Client: The target is a lipoprotein with this sequence: MTIFARSTALLAMLLALASGLVQAEERPEVAPKVVAFSGEQGVKVWTLRIGARSENQALVQVEGVDHDWDMRIQRMDVEKNADDTRYSTQVDGKKFVVLLVRNGWGELYLPGEAKPMMVGYDNGLSEQGNAQAFLTDYLQAK

My starting minibinder is: SEEERARHRRASRLLRRARAVVEAKGASEPDLRQLFQFEINFAEWGLEPEEVEALARLLKKLQ

Backbone model:
Amino acid sequence: MTIFARSTALLAMLLALASGLVQAEERPEVAPKVVAFSGEQGVKVWTLRIGARSENQALVQVEGVDHDWDMRIQRMDVEKNADDTRYSTQVDGKKFVVLLVRNGWGELYLPGEAKPMMVGYDNGLSEQGNAQAFLTDYLQAK
Amino acid sequence: SEEERARHRRASRLLRRARAVVEAKGASEPDLRQLFQFEINFAEWGLEPEEVEALARLLKKLQ
């Protein structure tokens, strides 16, 4: 009986366990509901809070724009202020506010675009969203 | 905590009632915007006690 057969089976099991652990450890908790906004000409923005509330993280997807970010799901920092909520990411090493939410409206900013696009909270669209599917799509695209 | 869960249930009920009133009889644009912001906050963070009371006042105004 050769030693290779036992060593191979053990290594394969360790690789399988490591792969499973990495996948499980990267799946944060999510808010129960996606929040959606819609604008003119089919513009949509989808948001989902992820992780512990104190970590101030969300997923954001912009849809229906003529821009490199179309359909991309990105993790962003969330800052809730008295007057607004801001979703930001890094662009060229600098903070860039992507979505500014105030009084049920949103201002969508995209890199390279001088003017924001106006979007509004869309309850019907929000009800069609699926928080776990959105997270899964994000994790699979990473 | 049971207090947080009870607050969550009350906020949910108030939002459903406010939506139903708006669907039945409409609302002013400022009142609709305020309702939408409560819905966003509820979905993303839940409502703080002060926000639940403000939502209850909005519902009374809508009715």
């Amino acid at each position: 009986m050769t030693i290779f057969a036992r060593s191979t089976a053990l290594l394969a099991m360790l690789l399988a366990l490591a792969s499973g652990l990495v996948q499980a450890e990267e799946r944060p908790e999510v808010a129960p509901k996606v929040v959606a906004f819609s604008g003119e000409q089919g513009v949509k923005v989808w948001t989902l809070r992820i992780g512990a509330r104190s970590e101030n993280q969300a997923l954001v997807q912009v849809e229906g724009v003529d821009h490199d970010w179309d359909m991309r799901i990105q993790r962003m920092d969330v800052e809730k202020n008295a007057d607004d909520t801001r979703y930001s990411t890094q662009v060229d090493g600098k903070k860039f506010v992507v979505l500014l939410v105030r009084n049920g409206w949103g201002e969508l900013y995209l890199p390279g675009e001088a003017k924001p696009m106006m979007v509004g909270y869309d309850n019907g669209l929000s009800e069609q969203g699926n928080a776990q599917a959105f997270l899964t799509d994000y994790l699979q695209a990473k | 905590s049971e207090e947080e869960r009870a607050r969550h249930r009350r906020a949910s009920r108030l939002l459903r009632r406010a939506r139903a009133v708006v669907e039945a009889k409409g609302a002013s644009e400022p009142d609709l915007r305020q309702l939408f912001q409560f819905e966003i906050n509820f979905a993303e963070w839940g409502l703080e006690p002060e926000e639940v009371e403000a939502l209850a006042r909005l519902l009374k105004k809508l009715q």

Consultant: Every structure and binding effect discussed here is computed, not measured.

Client: Evaluate binder edits R33->I/Q37->R/I40->P: better, worse, or equivalent?

Consultant: Predicted far worse, with no reliable pose. In the parent sequence, R33 lies against target N103 and W105, Q37 hydrogen-bonds to the target backbone at N103 and G104, and I40 meets target V35, F37 and Y121. Proline may also disrupt helix 2.

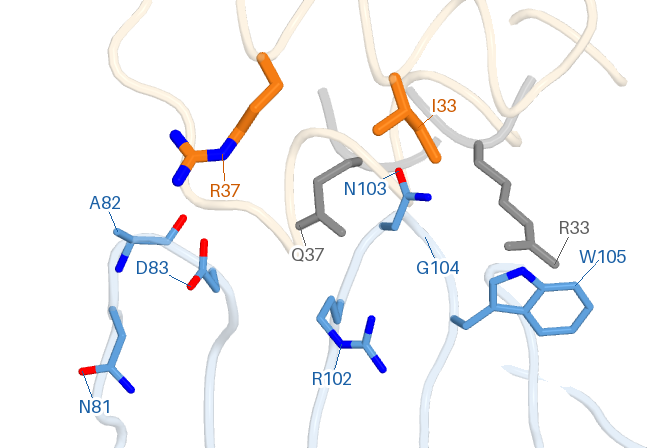
Q37->R/R33->I overlaid on the parent's pose near target N103 and W105, with old side chains gray, new ones orange and target residues blue. The close-ups each come from a single predicted structure, whose polar contacts are dashed; the text follows the consensus of the predictions, so the two can differ.

Client: Should R19->N/F36->L/E44->P bind worse than the parent sequence?

Consultant: Yes, far worse in the prediction. The original R19 and F36 touch target N123 and Y121 respectively, while loop residue E44 hydrogen-bonds to target T47 and Y87. Without a dependable pose, the cause is unclear.

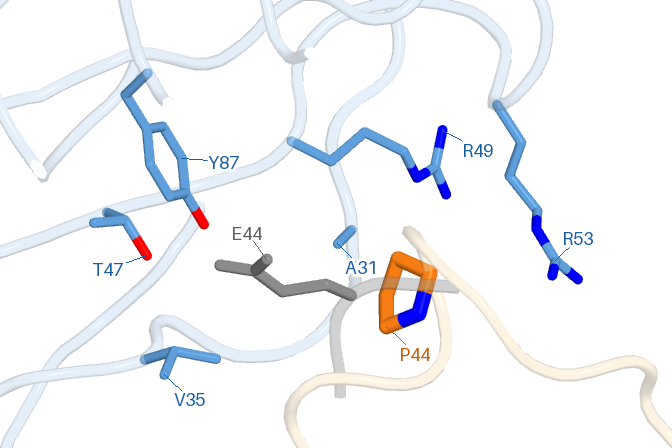
E44->P near target V35, T47 and Y87.

Client: Any binding benefit from E39->R/E44->L/W45->Y?

Consultant: None. It's a large predicted liability, and placement is uncertain. Binder E39 originally meets target Y121, and W45 spans target R49, R53, V78 and K80. Tyrosine may cover less of that patch, and leucine cannot make E44's side-chain hydrogen bonds.

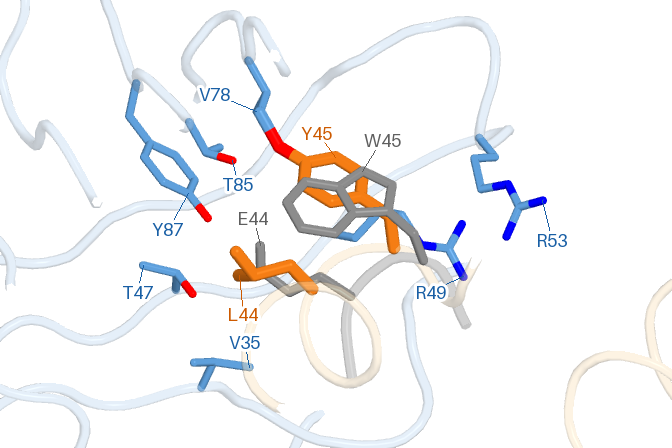
W45->Y/E44->L near target R49, R53 and V78.

Client: Rate R19->K/R33->V/Q37->F as positive, negative, or null for affinity.

Consultant: Strongly negative, most likely, with no convincing modelled complex. Phenylalanine lacks the amide that binder Q37 offers the target backbone, one possible cause.

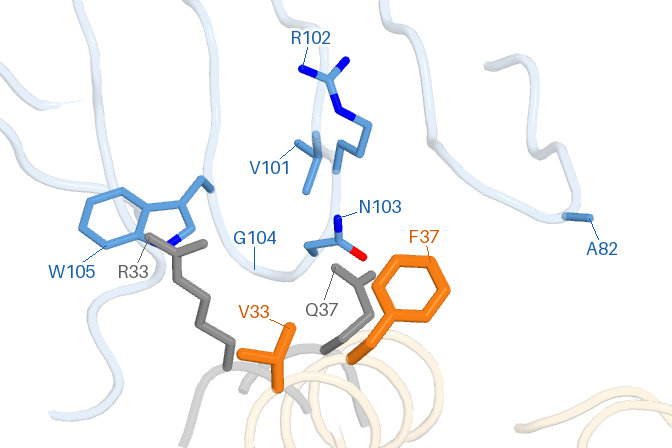
Q37->F/R33->V near target N103, G104 and W105.

Client: Say we engineer in A43->Y/E44->P/E48->L. Gain, loss, or no real change?

Consultant: A predicted gain, so this becomes the parent sequence. Y43 keeps alanine's contact with target K33. P44 gives up the bonds to target T47 and Y87, but stays against V35 and hydrogen-bonds through its backbone to target R49. L48 has no stable contact. Binder I40 additionally reaches target V101 and G104, perhaps because proline stiffens the nearby loop.

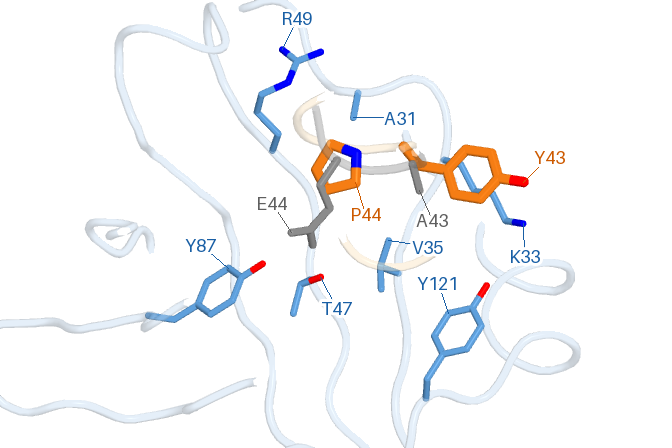
E44->P/A43->Y near target K33, V35 and R49.

Client: Is F36->L/E39->A/Y43->F better, worse, or equivalent?

Consultant: Computed to be far worse, without a trustworthy pose. The parent's F36 and E39 both touch target Y121, and its Y43 meets target K33. I can't separate their effects.

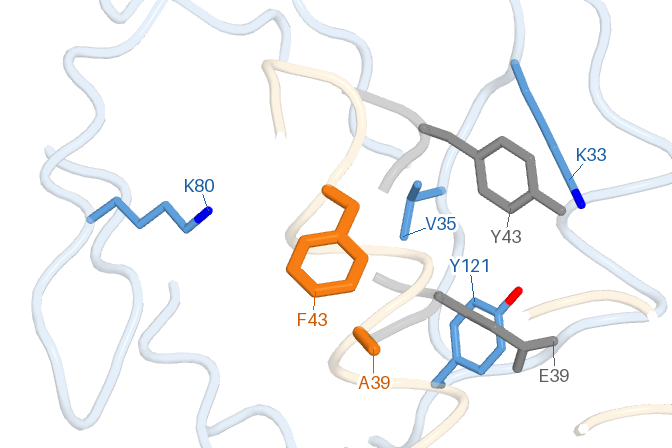
Y43->F/E39->A overlaid on the parent's pose near target K33 and Y121.

Client: Would Q37->F/Y43->P/G46->A bind worse than the parent sequence?

Consultant: Yes, much worse is expected, and no clear pose emerges. The binder loses Q37's hydrogen-bonding amide, proline may distort the end of helix 2, and alanine may restrict the loop near target R53.

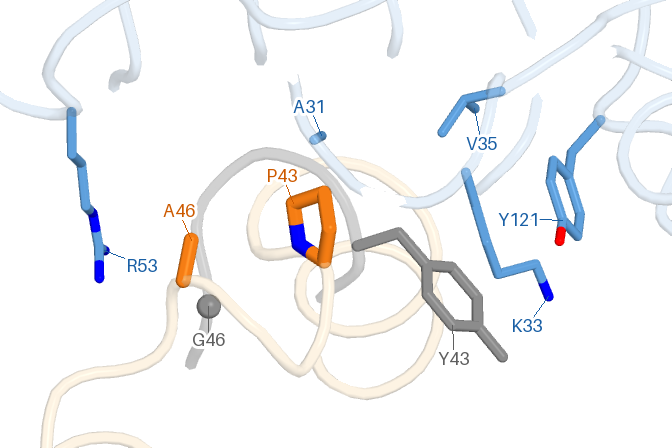
Y43->P/G46->A near target K33 and R53.

Client: Does R19->A/F42->V/P44->Q bring any benefit?

Consultant: None; it's a major predicted liability. V42 gains a backbone hydrogen bond to target R53, and Q44 bonds to the backbone of target K33 and R49. However, A19 loses target N123, binder R33 loses its bond to target G104, and binder I40 loses target V101 and G104. Those losses may outweigh the additions.

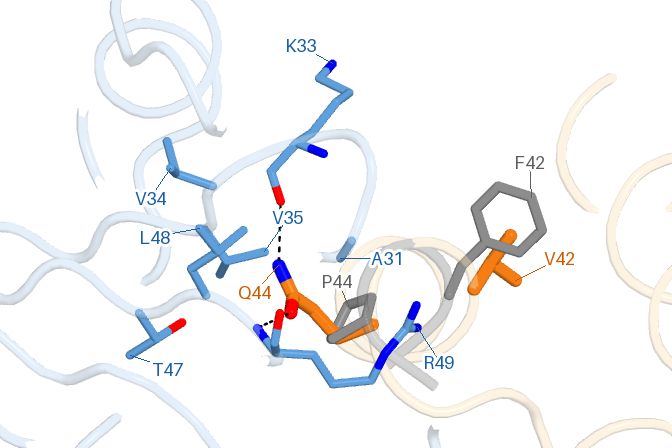
P44->Q/F42->V near target K33, V35 and R49.

Client: How would you rate H8->Y/N41->Y/W45->T for affinity?

Consultant: Strongly negative by prediction, with the pose unresolved. The parent's H8 grazes target R53 and its N41 meets target K80. Threonine probably cannot replace tryptophan's broad contact with target R49, R53, N56 and V78.

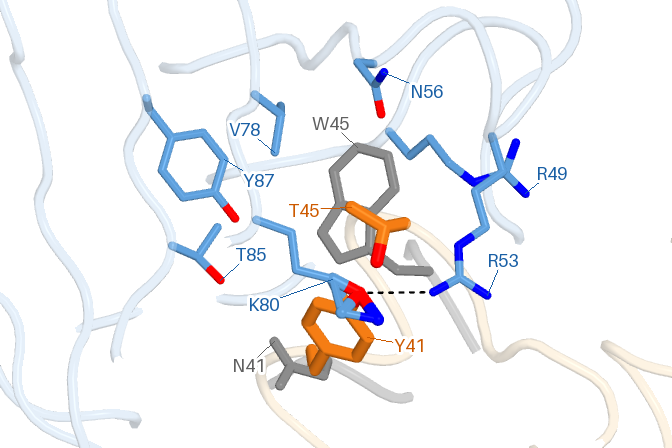
W45->T/N41->Y near target R53, V78 and K80.

Client: Suppose we introduce H8->N/F36->G/L48->E. Gain, loss, or neither?

Consultant: A large predicted gain, making this the parent sequence. N8, like histidine, only brushes target R53, and the restored E48 has no lasting contact. G36 gives up most contact with target Y121, while binder N41 and E51 lose target K80. These contacts don't explain the gain, though removing the ring might ease crowding.

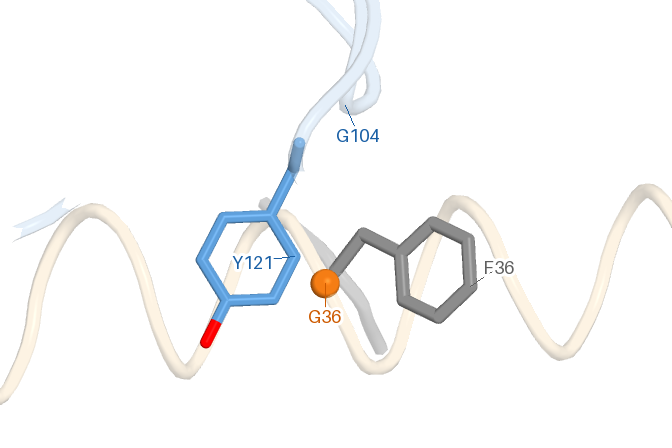
F36->G near target G104 and Y121.

Client: Evaluate N8->S/G36->Q/P44->Q against that parent.

Consultant: A worse binder, as modelled. S8 leaves target R53, Q36 rests against target Y121, and Q44 adds bonds to the target backbone. Binder R33 and W45 lose packing with target G104 and N56 respectively, suggesting a cost beyond the edited sites.

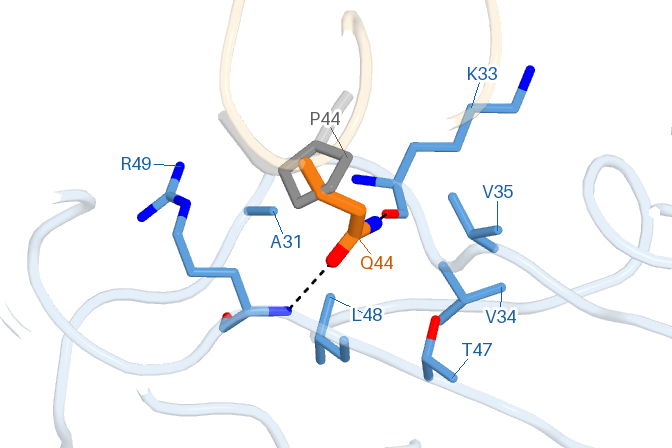
P44->Q near target K33, L48 and R49.

Client: Should we expect R19->K/R33->Y/Y43->F to bind worse?

Consultant: Yes, predicted far worse. Y33 keeps target W105 but loses arginine's contacts with N103 and G104, including the hydrogen bond. K19 bonds to target N123 and forms a salt bridge with E127, but approaches the target's likewise positive K33, which binder F43 still touches. Lost contacts or repulsion could be responsible.

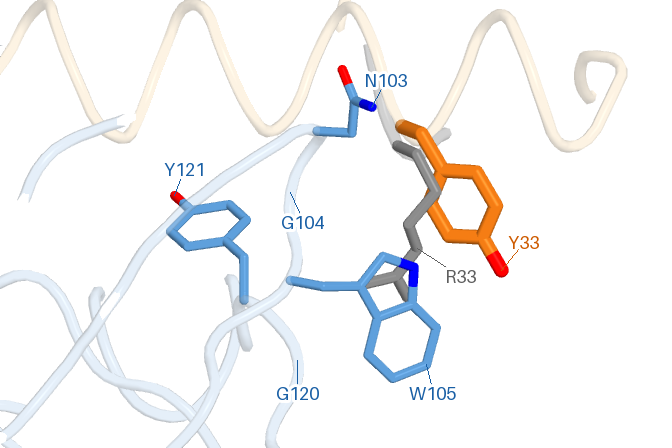
R33->Y near target N103, G104 and W105.

Client: Any benefit from N8->S/G36->F/P44->E?

Consultant: None, with a large computed penalty. F36 regains target Y121, and E44 regains target T47 and Y87. Yet binder R33 loses packing with target G104, and binder I40 with target V101. Bulk at 36 may shift the helix, though this mutant doesn't isolate it.

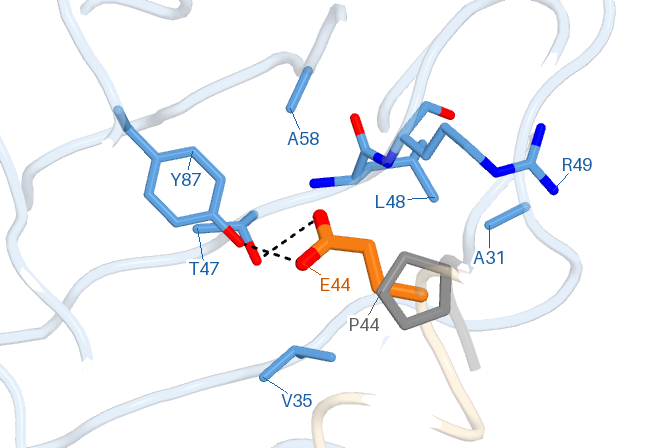
P44->E near target T47 and Y87.

Client: Is Q37->D/I40->L/Y43->E positive, negative, or null?

Consultant: Strongly negative, the prediction says. D37 keeps glutamine's hydrogen-bond partners, but L40 loses target V35 and G104, suggesting that branching matters. E43 trades target K33 for a backbone bond to target R53, while binder W45 loses its own bond there.

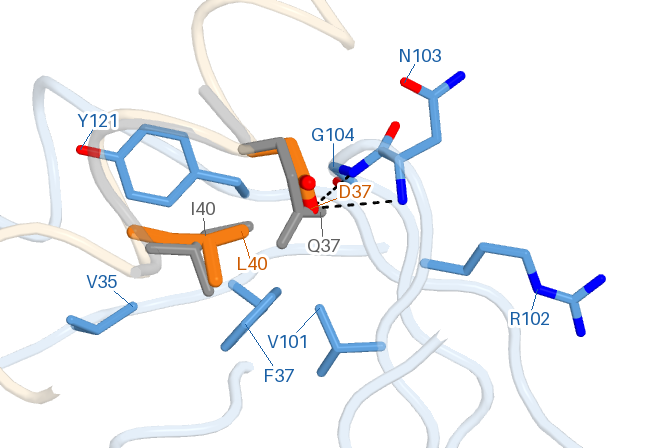
I40->L/Q37->D near target V35, F37 and N103.

Client: Say we make R19->K/I40->V/F42->L. What happens to binding?

Consultant: A large predicted loss. The shorter V40 keeps target V35, F37 and Y121 but misses V101 and G104, possibly underfilling the patch. K19 now only skims target N123, L42 remains peripheral, and binder W45 loses its bond to target R53.

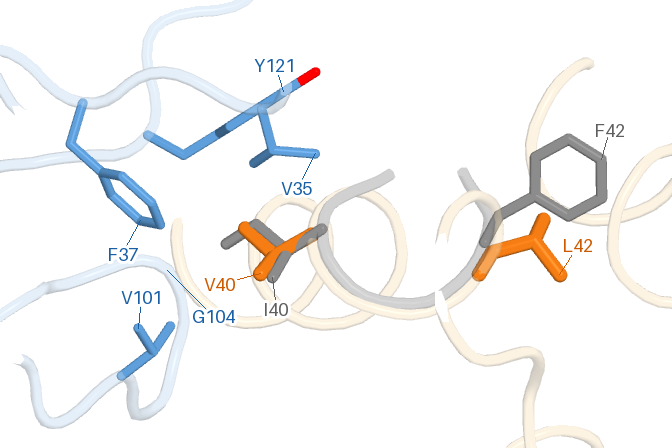
I40->V/F42->L near target V35, F37 and V101.

Client: Evaluate E29->A/G36->D/P44->R: better, worse, or equivalent?

Consultant: Predicted far worse. A29 loses a faint contact with target W105, D36 meets target Y121, and R44 swaps target V35 and R49 for T47, V78 and Y87. Binder I40 again loses target V101 and G104, which may contribute.

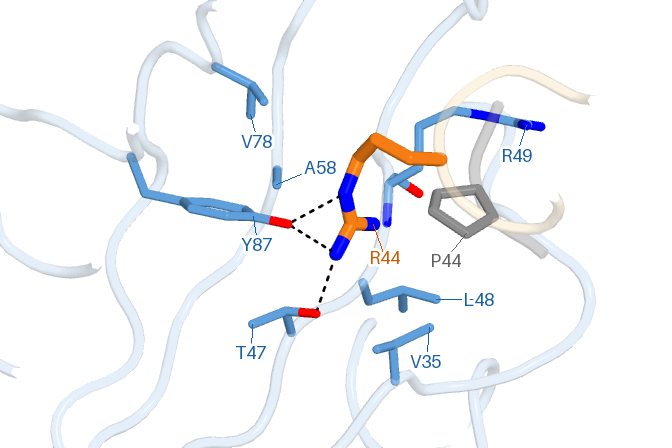
P44->R near target T47, V78 and Y87.

Client: Should Y43->A/P44->Q/G46->Q bind worse than the parent sequence?

Consultant: No, it's predicted to be about the same, and the parent stays. A43 only grazes target K33, Q44 bonds to the target backbone, and Q46 settles against target R53. Those additions may offset binder I40 losing target V101 and G104, and binder W45 losing target N56.

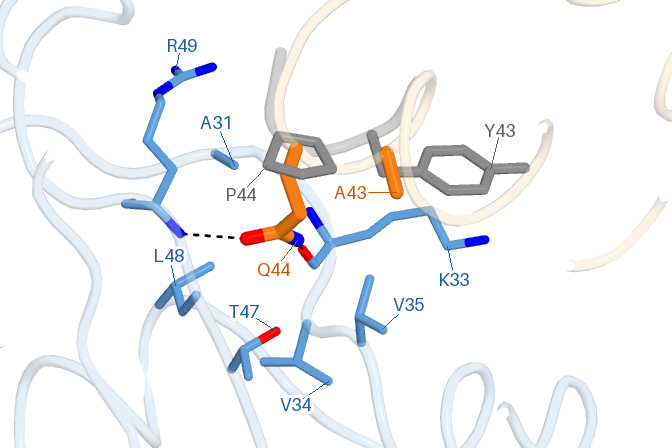
P44->Q/Y43->A near target K33, V35 and R49.

Client: Which design is best overall?

Consultant: The mutant carrying H8->N/F36->G/A43->Y/E44->P, predicted to bind far better than the start, with a confidently modelled interface: SEEERARNRRASRLLRRARAVVEAKGASEPDLRQLGQFEINFYPWGLEPEEVEALARLLKKLQ

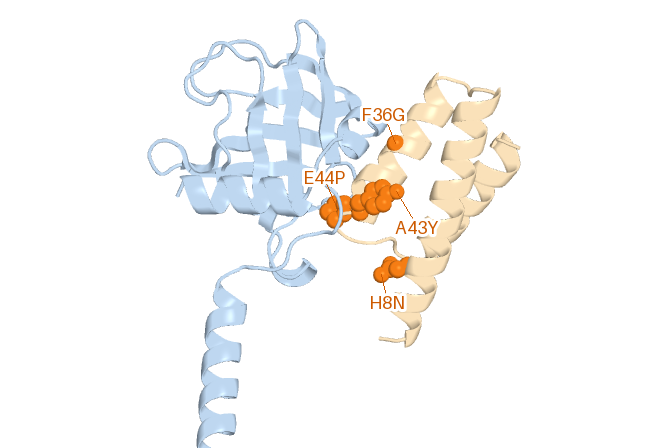
The final complex, with target pale blue, binder pale orange and side chains that differ from the start as orange spheres.

Client: What does this target want from a binder?

Consultant: The predictions favor isoleucine at binder position 40 against the hydrophobic patch of target V35, F37, V101 and Y121, and a broad tryptophan at 45 across target R49, R53, V78 and K80. They favor binder R33 and Q37 as hydrogen-bond donors to the target's N103–G104 loop, with binder R19, E39 and Y43 resting on target N123, Y121 and K33 respectively.

On the binder, glycine at 36 and proline at 44 appear in the best combination, although glutamine at 44 is tolerated in one setting. The predictions discourage proline within helix 2, restored bulk at 36, and shrinking or reshaping I40 or W45. Extra hydrogen bonds alone don't ensure a predicted gain. Because the edits come in groups, each single-position preference remains an inference.